The starting design is an antibody Fv directed at the TetR/AcrR family transcriptional repressor of the nem operon, from Gammaproteobacteria. All structures and binding outcomes here come from computation, and none has been measured.

Target sequence: MARPKEYQQEQVLDRATECFWQRGYTATSMKHLEQATGLTPGSLYNSFGSKDGVFLACLDHYNDTVIGERVRHYLKPASHEYKNKPLQGIEDFILSAFEPGPIDLCLGCLMVNTTVELGPHEKAVRQRTSKAMKSVLQGIQHGLRQAQEKEQLDSAVDSRQRAQSISLMFNGMLVQWRGATDKRWLNNTMSSIRELLRSN

Starting design: VH: QLQLQESGPGLVKPSETLTLTCTVSGGYVSRLGRFWVWIRQPPGKGLEWIGHINSSQETIYNPSLKSRVTVSVDTSKNQFSLKLNSVAATDTALYYCARRHPFLPPSAFDIWGQGTLVTVSS VL: QSALTQPASVSGSPGQSITISCTGTSSDIEDFEYVSWYQQHPGKAPELMIYKVNINPSGVSDRFSGSKSGNTASLTISGLQAEDEADYYCSSRIDGVGLVFGGGTKLTVL

Predicted structure:
């Protein structure tokens, strides 16, 4: 199969990202990465330099795709779909991370997981996880401000403070999701978020 | 633009195994977060979900069919496939492949193939 | 038989509004599970018209709108046009059953 070099890199990063997402940084070996990507040890080394190089590239890739695309779709009105429904956009952004299905793997968020595993250890890792957290926070804040402009939320509400509370609740939900729980806690928590989104 | 195309036999004998392949173009089947889906529609009847496979190669099948169904991915050919064992006349249908984008709920498939008719007959 | 019930047919005249219902059990639709709607013209694959109860995909006219009340979802088509004549299916994930389509509704434009 003949493909542009750009497709080959994206496929490699998708497979490596999924490997780190499932195993965590510490439990992932170079052999796991070779098997996941189909690349030889020499090719991985030439492209990324080390396990750390692969991991940082995966964090950037996850931030650009999984987080970036979701923020743009649900929280920033680049698309027609949520332009007039900013509060529903925030709700659906949060729910999209908890795909319905009792037998799907409950992986949480790679950035949240990495913050817990490695947060104090390396500046390069912390810079990427902090950027991801900030992107989500700013996206939620943008949605709240849009709701205020549309008179769906009181203009007196502190949108930054409210966005911070919601984003911390979301991070807590992502951690708890890894525990493979039933849907009752998720439904109860979403009721609390919906109330918080609309409180004056 | 991502496109899906089904291929396989139009006629299969009872008790044999039906194998269908969906070729992905304008994208790749190993793309993170996507689900690749099989749906069928008996002539003149409604739609039935068969099963799907995600980017981690985990499968979920319709409970009524799961004993006979296998869905798989071939990343080197950029394809995913359906295998349905021990077919009977009631398996005669139009078979569709489809994609569920990560932004969509489980019931929403944004890209569909054209469908391929499979007839189960002696 | 489908766990999602739709009327077998509906009809309307050009310019009118019509509504197609999709009814499940209260747990099927009142949870965070979402209803999707598909349009299928004869000889064609289904096309996604609505997802998450009331969200129009890019490129789908605002004449198509969705809503939910209790365990019933509704697809409303305003300003009915001849090309709206098609079969319409709702779909949802149902606990214990999996992913389910409704039986379909044939819309006739008079």
């Amino acid at each position: 199969m003949a493909r542009p070099k750009e497709y080959q890199q994206e496929q490699v990063l998708d497979r490596a990202t999924e490997c780190f997402w499932q195993r965590g940084y510490t439990a992932t070996s170079m052999k796991h990465l070779e098997q996941a990507t189909g690349l030889t040890p020499g090719s991985l080394y030439n492209s990324f330099g080390s396990k750390d190089g692969v991991f940082l590239a995966c964090l950037d890739h996850y931030n650009d795709t999984v987080i970036g695309e979701r923020v743009r779709h649900y929280l920033k009105p680049a698309s027609h779909e949520y332009k007039n429904k900013p509060l529903q956009g925030i709700e659906d952004f949060i729910l999209s991370a908890f795909e319905p299905g009792p037998i799907d793997l409950c992986l949480g968020c790679l950035m949240v997981n990495t913050t817990v595993e490695l947060g104090p250890h390396e500046k390069a890792v912390r810079q990427r996880t902090s950027k991801a957290m900030k992107s989500v926070l700013q996206g939620i804040q943008h949605g709240l401000r849009q709701a205020q402009e549309k008179e769906q939320l009181d203009s007196a509400v502190d949108s930054r403070q409210r966005a911070q509370s919601i984003s911390l609740m979301f991070n807590g939900m992502l951690v708890q999701w890894r525990g493979a729980t039933d849907k009752r806690w998720l439904n109860n928590t979403m009721s609390s978020i919906r109330e918080l989104l609309r409180s004056n | 633009q991502l496109q899906l195309q089904e291929s396989g036999p139009g006629l299969v004998k009872p008790s044999e195994t039906l194998t269908l392949t969906c070729t992905v173009s304008g994208g790749y089947v190993s793309r993170l977060g996507r689900f690749w889906v099989w749906i069928r529609q008996p002539p003149g009847k409604g739609l039935e979900w068969i099963g799907h496979i995600n980017s981690s190669q985990e499968t979920i099948y319709n409970p009524s069919l799961k004993s006979r169904v296998t869905v798989s991915v071939d990343t080197s050919k950029n394809q995913f496939s359906l295998k349905l064992n021990s077919v009977a006349a009631t398996d005669t249908a139009l078979y569709y492949c489809a994609r569920r984008h990560p932004f969509l709920p489980p019931s929403a498939f944004d890209i569909w193939g054209q469908g391929t008719l499979v007839t189960v007959s002696s | 038989q489908s766990a999602l019930t739709q009327p077998a047919s509906v009809s309307g005249s050009p310019g009118q509004s019509i509504t197609i219902s999709c009814t499940g059990t209260s747990s099927d639709i009142e949870d965070f599970e979402y209803v999707s709607w598909y349009q299928q013209h004869p000889g064609k694959a289904p096309e996604l018209m609505i997802y998450k109860v009331n969200i129009n995909p890019s490129g789908v006219s605002d004449r198509f709108s969705g809503s939910k009340s209790g365990n019933t979802a509704s697809l409303t088509i305003s300003g009915l046009q001849a090309e709206d004549e098609a079969d319409y299916y709702c779909s949802s994930r149902i606990d214990g059953v999996g992913l389910v389509f409704g039986g379909g509704t044939k819309l006739t434009v008079l």

Residues are numbered sequentially along each chain, not by an antibody scheme. The first two VH loops meet an acidic helix bearing target Asp14 and Glu18, while VH Phe103, in CDR-H3, rests against target Glu69, Arg70, His73 and Tyr74. VL extends the interface over target Glu81, Asp92 and Lys183. Each variant is built on the best design so far, called the reference, and compared with it.

## VH 28 and 32

In CDR-H1, VH Tyr28 lies against target Tyr7, Glu10 and Gln11 and hydrogen-bonds to Asp14. VH Leu32 covers target Asp14, Glu18 and Trp21. What follows from VH Tyr28Lys with Leu32Gly?

The pair is predicted to impair binding greatly, and the reference stands. No reliable pose emerges. Losing an aromatic ring and a branched side chain probably strips away the loop's packing, though their effects cannot be separated.

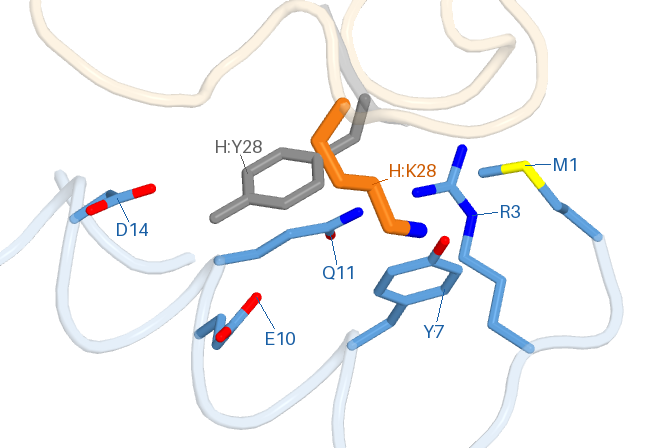
VH Tyr28Lys is overlaid on the earlier pose, with the old side chain gray, the new one orange, and target residues, including Tyr7, Glu10 and Asp14, blue. Only one of the repeated predictions is pictured each time, with dashes for its possible hydrogen bonds; a bond that most other predictions lack is treated as absent in the text.

## VH 104 and VL 93

VH Leu104 has no steady target contact. VL Arg93, in CDR-L3, touches target Pro100 and sits near Lys183. How does a variant with VH Leu104Val and VL Arg93Tyr fare?

It is predicted to improve binding and becomes the reference. VH Val104 grazes target Tyr74, VL Tyr93 settles against target Pro102, and VH Arg34 gains a salt bridge to target Glu69. Removing a positive charge beside a lysine may help, and aromatic rings pack well on proline, but the valine could also contribute.

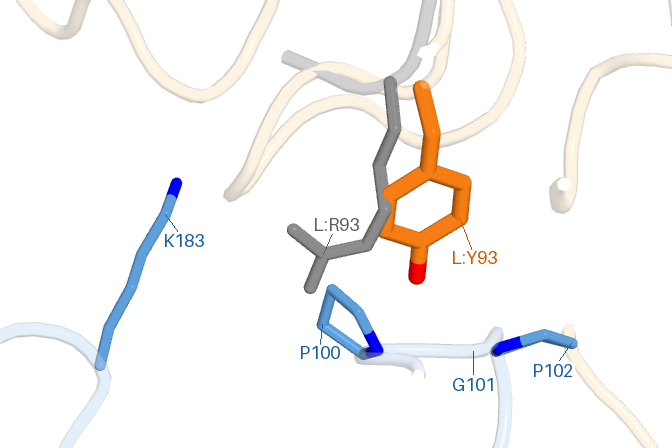
VL Arg93Tyr is shown with target Pro100, Gly101, Pro102 and Lys183.

## VH 35 and 59, VL 55

VH Phe35 brushes target Ile103, VH Thr59 has no lasting partner, and VL Ile55, in CDR-L2, rests on target Glu81 and Tyr82. What do VH Phe35Leu, VH Thr59Met and VL Ile55Trp do together?

Predicted binding is severely impaired, so all three are dropped. Without a dependable pose, contacts cannot explain the loss. Tryptophan may be too bulky for the isoleucine's place.

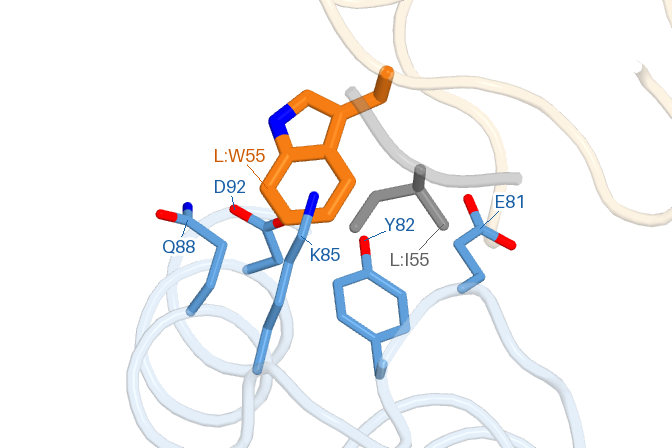
VL Ile55Trp appears beside target Glu81, Tyr82, Gln88 and Asp92.

## VH 34 and 103

VH Arg34 pairs with target Glu69, while VH Phe103 lies against target Glu69, Arg70, His73 and Tyr74. What is the effect of VH Arg34Lys and Phe103Lys?

These changes are predicted to impair binding greatly and are discarded. The variant cannot be placed with confidence. Trading a ring for a positive charge near target Arg70 is a plausible cause, and the shorter lysine at VH 34 might also weaken the salt bridge.

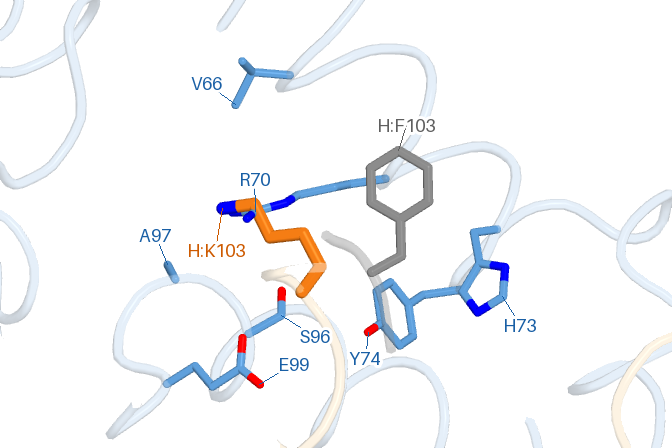
VH Phe103Lys is overlaid on the earlier pose among target Val66, Arg70, His73 and Tyr74.

## VH 35, 58 and 103

VH Phe35 skims target Ile103, VH Glu58 touches target Leu105, and VH Phe103 occupies the patch around target Arg70. What happens with VH Phe35Leu, Glu58Gly and Phe103Tyr?

Binding is predicted to stay about the same, and the reference is kept. VH Leu35 meets target Pro102, while VH Gly58 has no steady contact. VH Tyr103 lies against target Val66, Glu69 and Arg70 and hydrogen-bonds to Glu69, its ring probably preserving the packing. Tolerance of VH Leu35 here points to VH Thr59Met or VL Ile55Trp as the cause of the earlier loss.

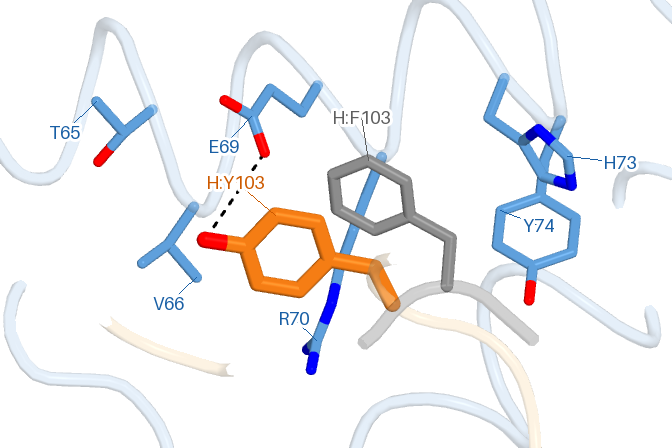
VH Phe103Tyr is drawn with target Val66, Glu69, Arg70 and Tyr74.

## VH 31 and 54, VL 95

VH Arg31 forms salt bridges with target Glu10, Asp14 and Glu69. VH Asn54 lightly touches target Ile103 and Leu105, as VL Asp95 does target Lys183. Where do VH Arg31Phe, VH Asn54Ser and VL Asp95Gln lead?

They are predicted to impair binding sharply, and none is retained. VH Phe31 leans on target Glu10 without the salt bridges, VH Ser54 grazes target Pro102, and VL Gln95 loses touch. A hydrophobic ring may suit this acidic patch poorly, although the other changes could share the blame.

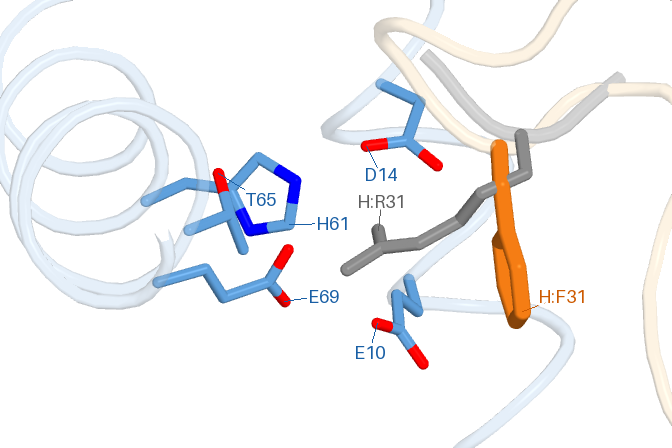
VH Arg31Phe is shown near target Glu10, Asp14 and Glu69.

## VH 32 and VL 34

VH Leu32 sits against target Asp14, Thr17, Glu18 and Trp21. VL Tyr34, in CDR-L1, contacts target Leu95 and Pro100. How does binding respond to VH Leu32Phe and VL Tyr34Arg?

The variant is predicted to impair binding and is set aside. VH Phe32 reaches target Val66 but leaves Thr17. VL Arg34 bridges to target Glu99 and lies close to Lys183, while VH Arg100 loses its own bridge to Glu99. The new arginine thus seems to exchange one salt bridge for another while adding repulsion. The larger ring may carry a cost too.

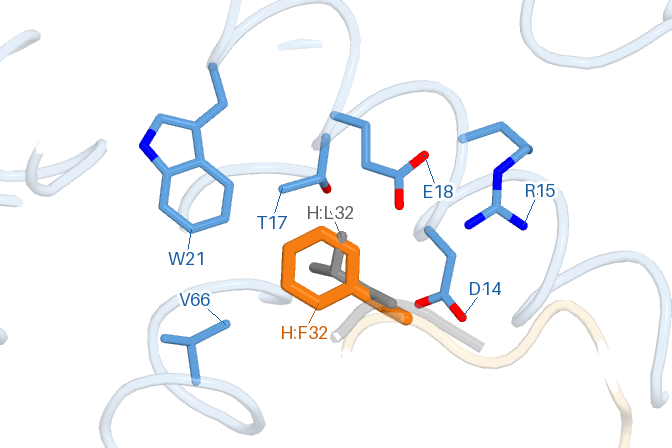
VH Leu32Phe appears with target Asp14, Glu18, Trp21 and Val66.

## VH 56, 105 and 107

VH Ser56, in CDR-H2, hydrogen-bonds to target Glu18. In CDR-H3, VH Pro105 just reaches target Glu99, and VH Ser107 has no steady partner. What comes of VH Ser56Met, Pro105Arg and Ser107His?

Together they are predicted to improve binding, and all three enter the reference. VH Met56 spans target Glu18, Gln22 and Ile103, VH Arg105 forms a salt bridge with target Glu81, and VH His107 rests on target Pro100. The added packing and charge pairing probably outweigh the lost serine hydrogen bond and some reduced packing by VH Phe103. No single change can be credited.

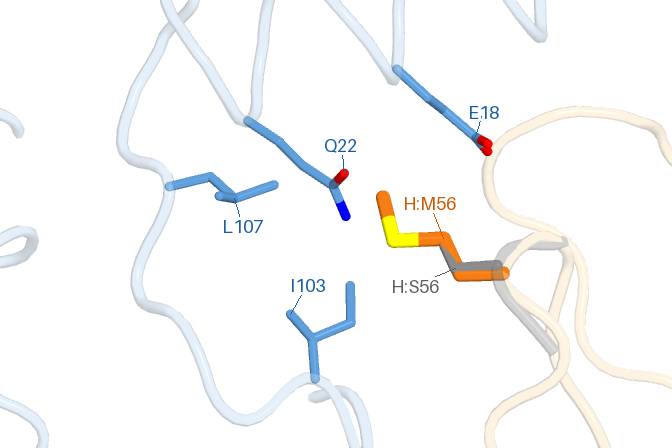
VH Ser56Met is shown among target Glu18, Gln22, Ile103 and Leu107.

## VH 103 and VL 56

VH Phe103 now contacts target Val66 and Arg70, with a backbone hydrogen bond to Tyr74. VL Asn56 brushes target Glu81. What results from VH Phe103Tyr with VL Asn56Arg?

Predicted binding is essentially unchanged, so the reference stays. Both new residues keep the contacts of the old ones. The site around target Arg70 again appears to accept either ring, and the arginine forms no salt bridge despite the nearby acid.

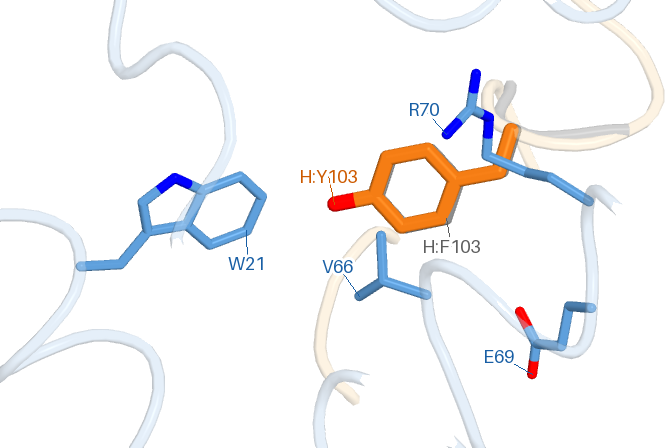
VH Phe103Tyr is drawn beside target Trp21, Val66, Glu69 and Arg70.

## VH 30 and 103, VL 58

VH Ser30 makes a backbone hydrogen bond with target Arg15, and VH Phe103 lies on target Val66 and Arg70. VL Ser58 holds target Glu81 through backbone and side-chain hydrogen bonds. How do VH Ser30Asp, VH Phe103Leu and VL Ser58His fare?

This combination is predicted to impair binding and is not kept. VH Asp30 gains a salt bridge to target Arg15, but VH Leu103 leaves target Val66 for Glu69 and His73 while staying on Arg70. VL His58 keeps only the backbone bond. Losing the ring, the serine hydroxyl or both may cost more than the bridge returns.

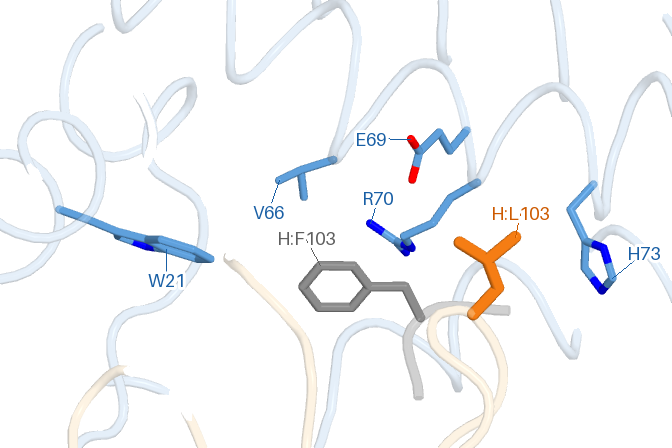
VH Phe103Leu appears with target Val66, Glu69, Arg70 and His73.

## VH 31 and 32, VL 97

VH Arg31 bridges to target Asp14 and Glu69, VH Leu32 covers target Asp14, Thr17 and Glu18, and VL Val97 has no stable contact. What do VH Arg31Ser, VH Leu32Ile and VL Val97Asn do?

They are predicted to leave binding much as it is, and the reference holds. VH Ser31 only grazes target Asp14, VH Ile32 covers the same residues as leucine, and VL Asn97 remains unengaged. The arginine's salt bridges appear dispensable, perhaps because water competes well for these charges.

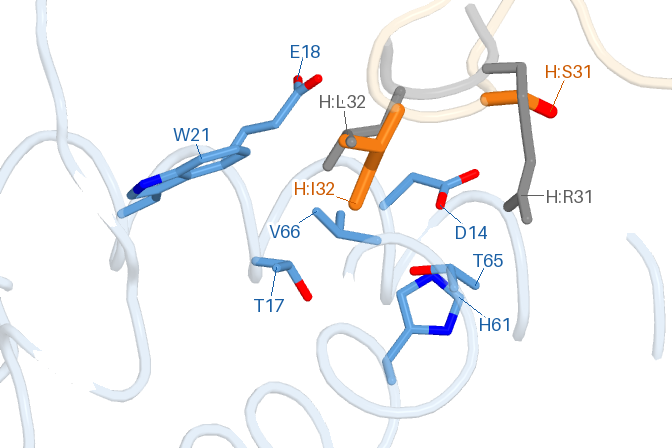
VH Leu32Ile and Arg31Ser are shown with target Asp14, Thr17, Glu18 and Trp21.

## VH 30 and 107, VL 55

VH Ser30 has its backbone bond to target Arg15, VH His107 rests on target Pro100, and VL Ile55 contacts target Glu81 and Tyr82. What follows from VH Ser30Lys, VH His107Asp and VL Ile55Tyr?

A large impairment of binding is predicted, and the changes are dropped. VH Lys30 brings positive charge against target Arg15, and VH Asp107 loses contact. VL Tyr55 adds packing on target Gln88 and a hydrogen bond to Asp92, while VL Tyr51 loses its bond to target His73. Repulsion and lost packing are likely causes. Bulk at VL 55 may also matter, as suspected with tryptophan.

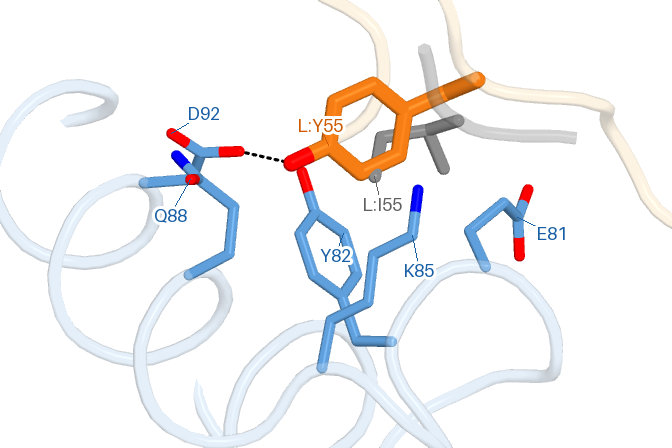
VL Ile55Tyr is drawn among target Glu81, Tyr82, Gln88 and Asp92.

## VH 31 and 100

VH Arg31 pairs with target Asp14 and Glu69, whereas VH Arg100 now only skims target Pro100. What is the effect of VH Arg31Tyr with Arg100Lys?

The pair is predicted to impair binding, leaving the reference in place. VH Tyr31 lightly touches target Glu10 and Asp14, VH Lys100 has no steady partner, and VH Tyr28 loses its hold on target Glu10. Since serine is tolerated at VH 31, aromatic bulk is a likelier problem than lost charge, though the lysine may contribute.

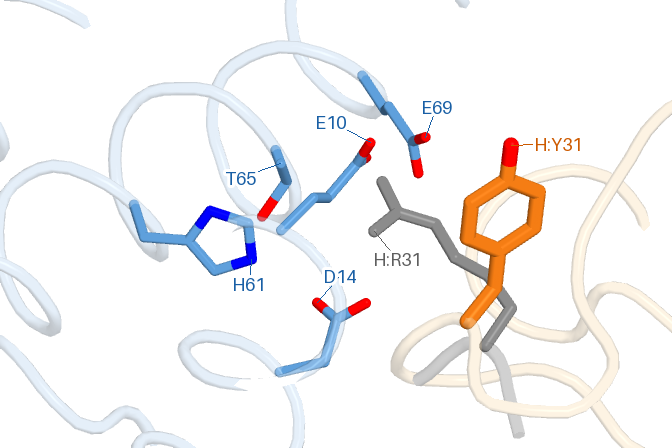
VH Arg31Tyr appears near target Glu10, Asp14 and Glu69.

## VH 31 and VL 56

VH Arg31 has its bridges to target Asp14 and Glu69, and VL Asn56 brushes target Glu81. What happens when VH Arg31Ser is combined with VL Asn56Arg?

Little difference in binding is predicted, and neither change is adopted. VH Ser31 grazes target Asp14 and Arg15, while VL Arg56 still only brushes target Glu81. VH Tyr28 loses contact with target Glu10 here too, so that loss alone is unlikely to explain the preceding result.

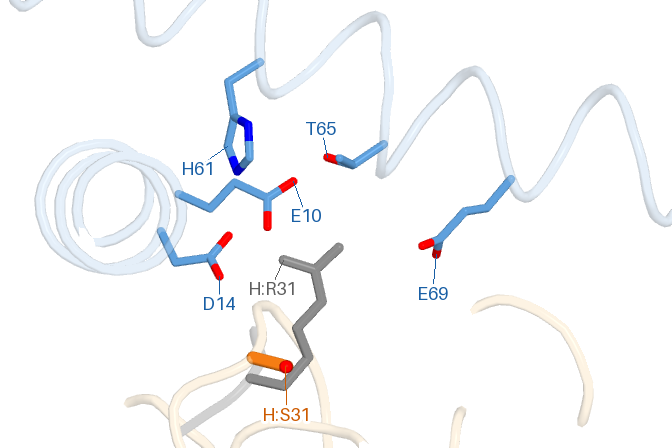
VH Arg31Ser is shown beside target Glu10, Asp14 and Glu69.

## The resulting design

The best design carries VH Ser56Met, Leu104Val, Pro105Arg and Ser107His with VL Arg93Tyr. It is predicted to bind far better than the starting design, and its interface is modelled with confidence.

Final design: VH: QLQLQESGPGLVKPSETLTLTCTVSGGYVSRLGRFWVWIRQPPGKGLEWIGHINSMQETIYNPSLKSRVTVSVDTSKNQFSLKLNSVAATDTALYYCARRHPFVRPHAFDIWGQGTLVTVSS VL: QSALTQPASVSGSPGQSITISCTGTSSDIEDFEYVSWYQQHPGKAPELMIYKVNINPSGVSDRFSGSKSGNTASLTISGLQAEDEADYYCSSYIDGVGLVFGGGTKLTVL

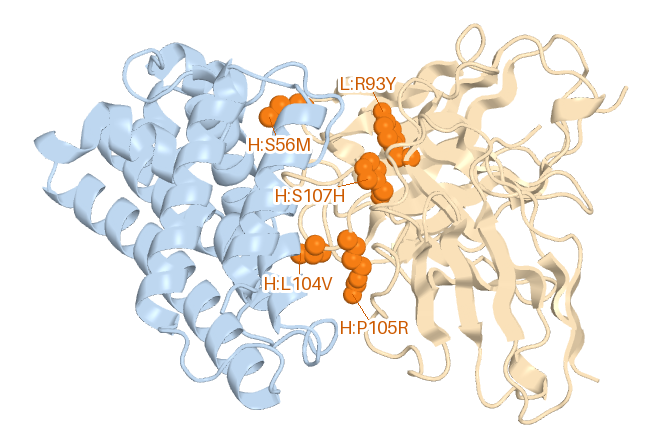
The whole final complex shows the target in pale blue, the binder in pale orange, and side chains that differ from the start as orange spheres.

## What this target wants

Because the changes come in groups, preferences at single positions are inferences. On the helix around target Asp14, the predictions favor tyrosine at VH 28 and leucine or isoleucine at VH 32, with arginine or serine at VH 31. Against target Val66 and Arg70 they favor phenylalanine or tyrosine at VH 103, with VH Arg34 pairing with target Glu69 nearby.

Around target Pro100 to Ile103, they favor side chains that pack, such as VH Met56 and His107, along with neutral tyrosine at VL 93. Target Glu81 appears well served by VH Arg105, the hydroxyls of VL Tyr51 and Ser58, and the compact VL Ile55.

The predictions argue against stripping the packing from CDR-H1, removing the ring at VH 103, placing aromatics at VH 31 or VL 55, and bringing positive charge close to target Arg15, Arg70 or Lys183.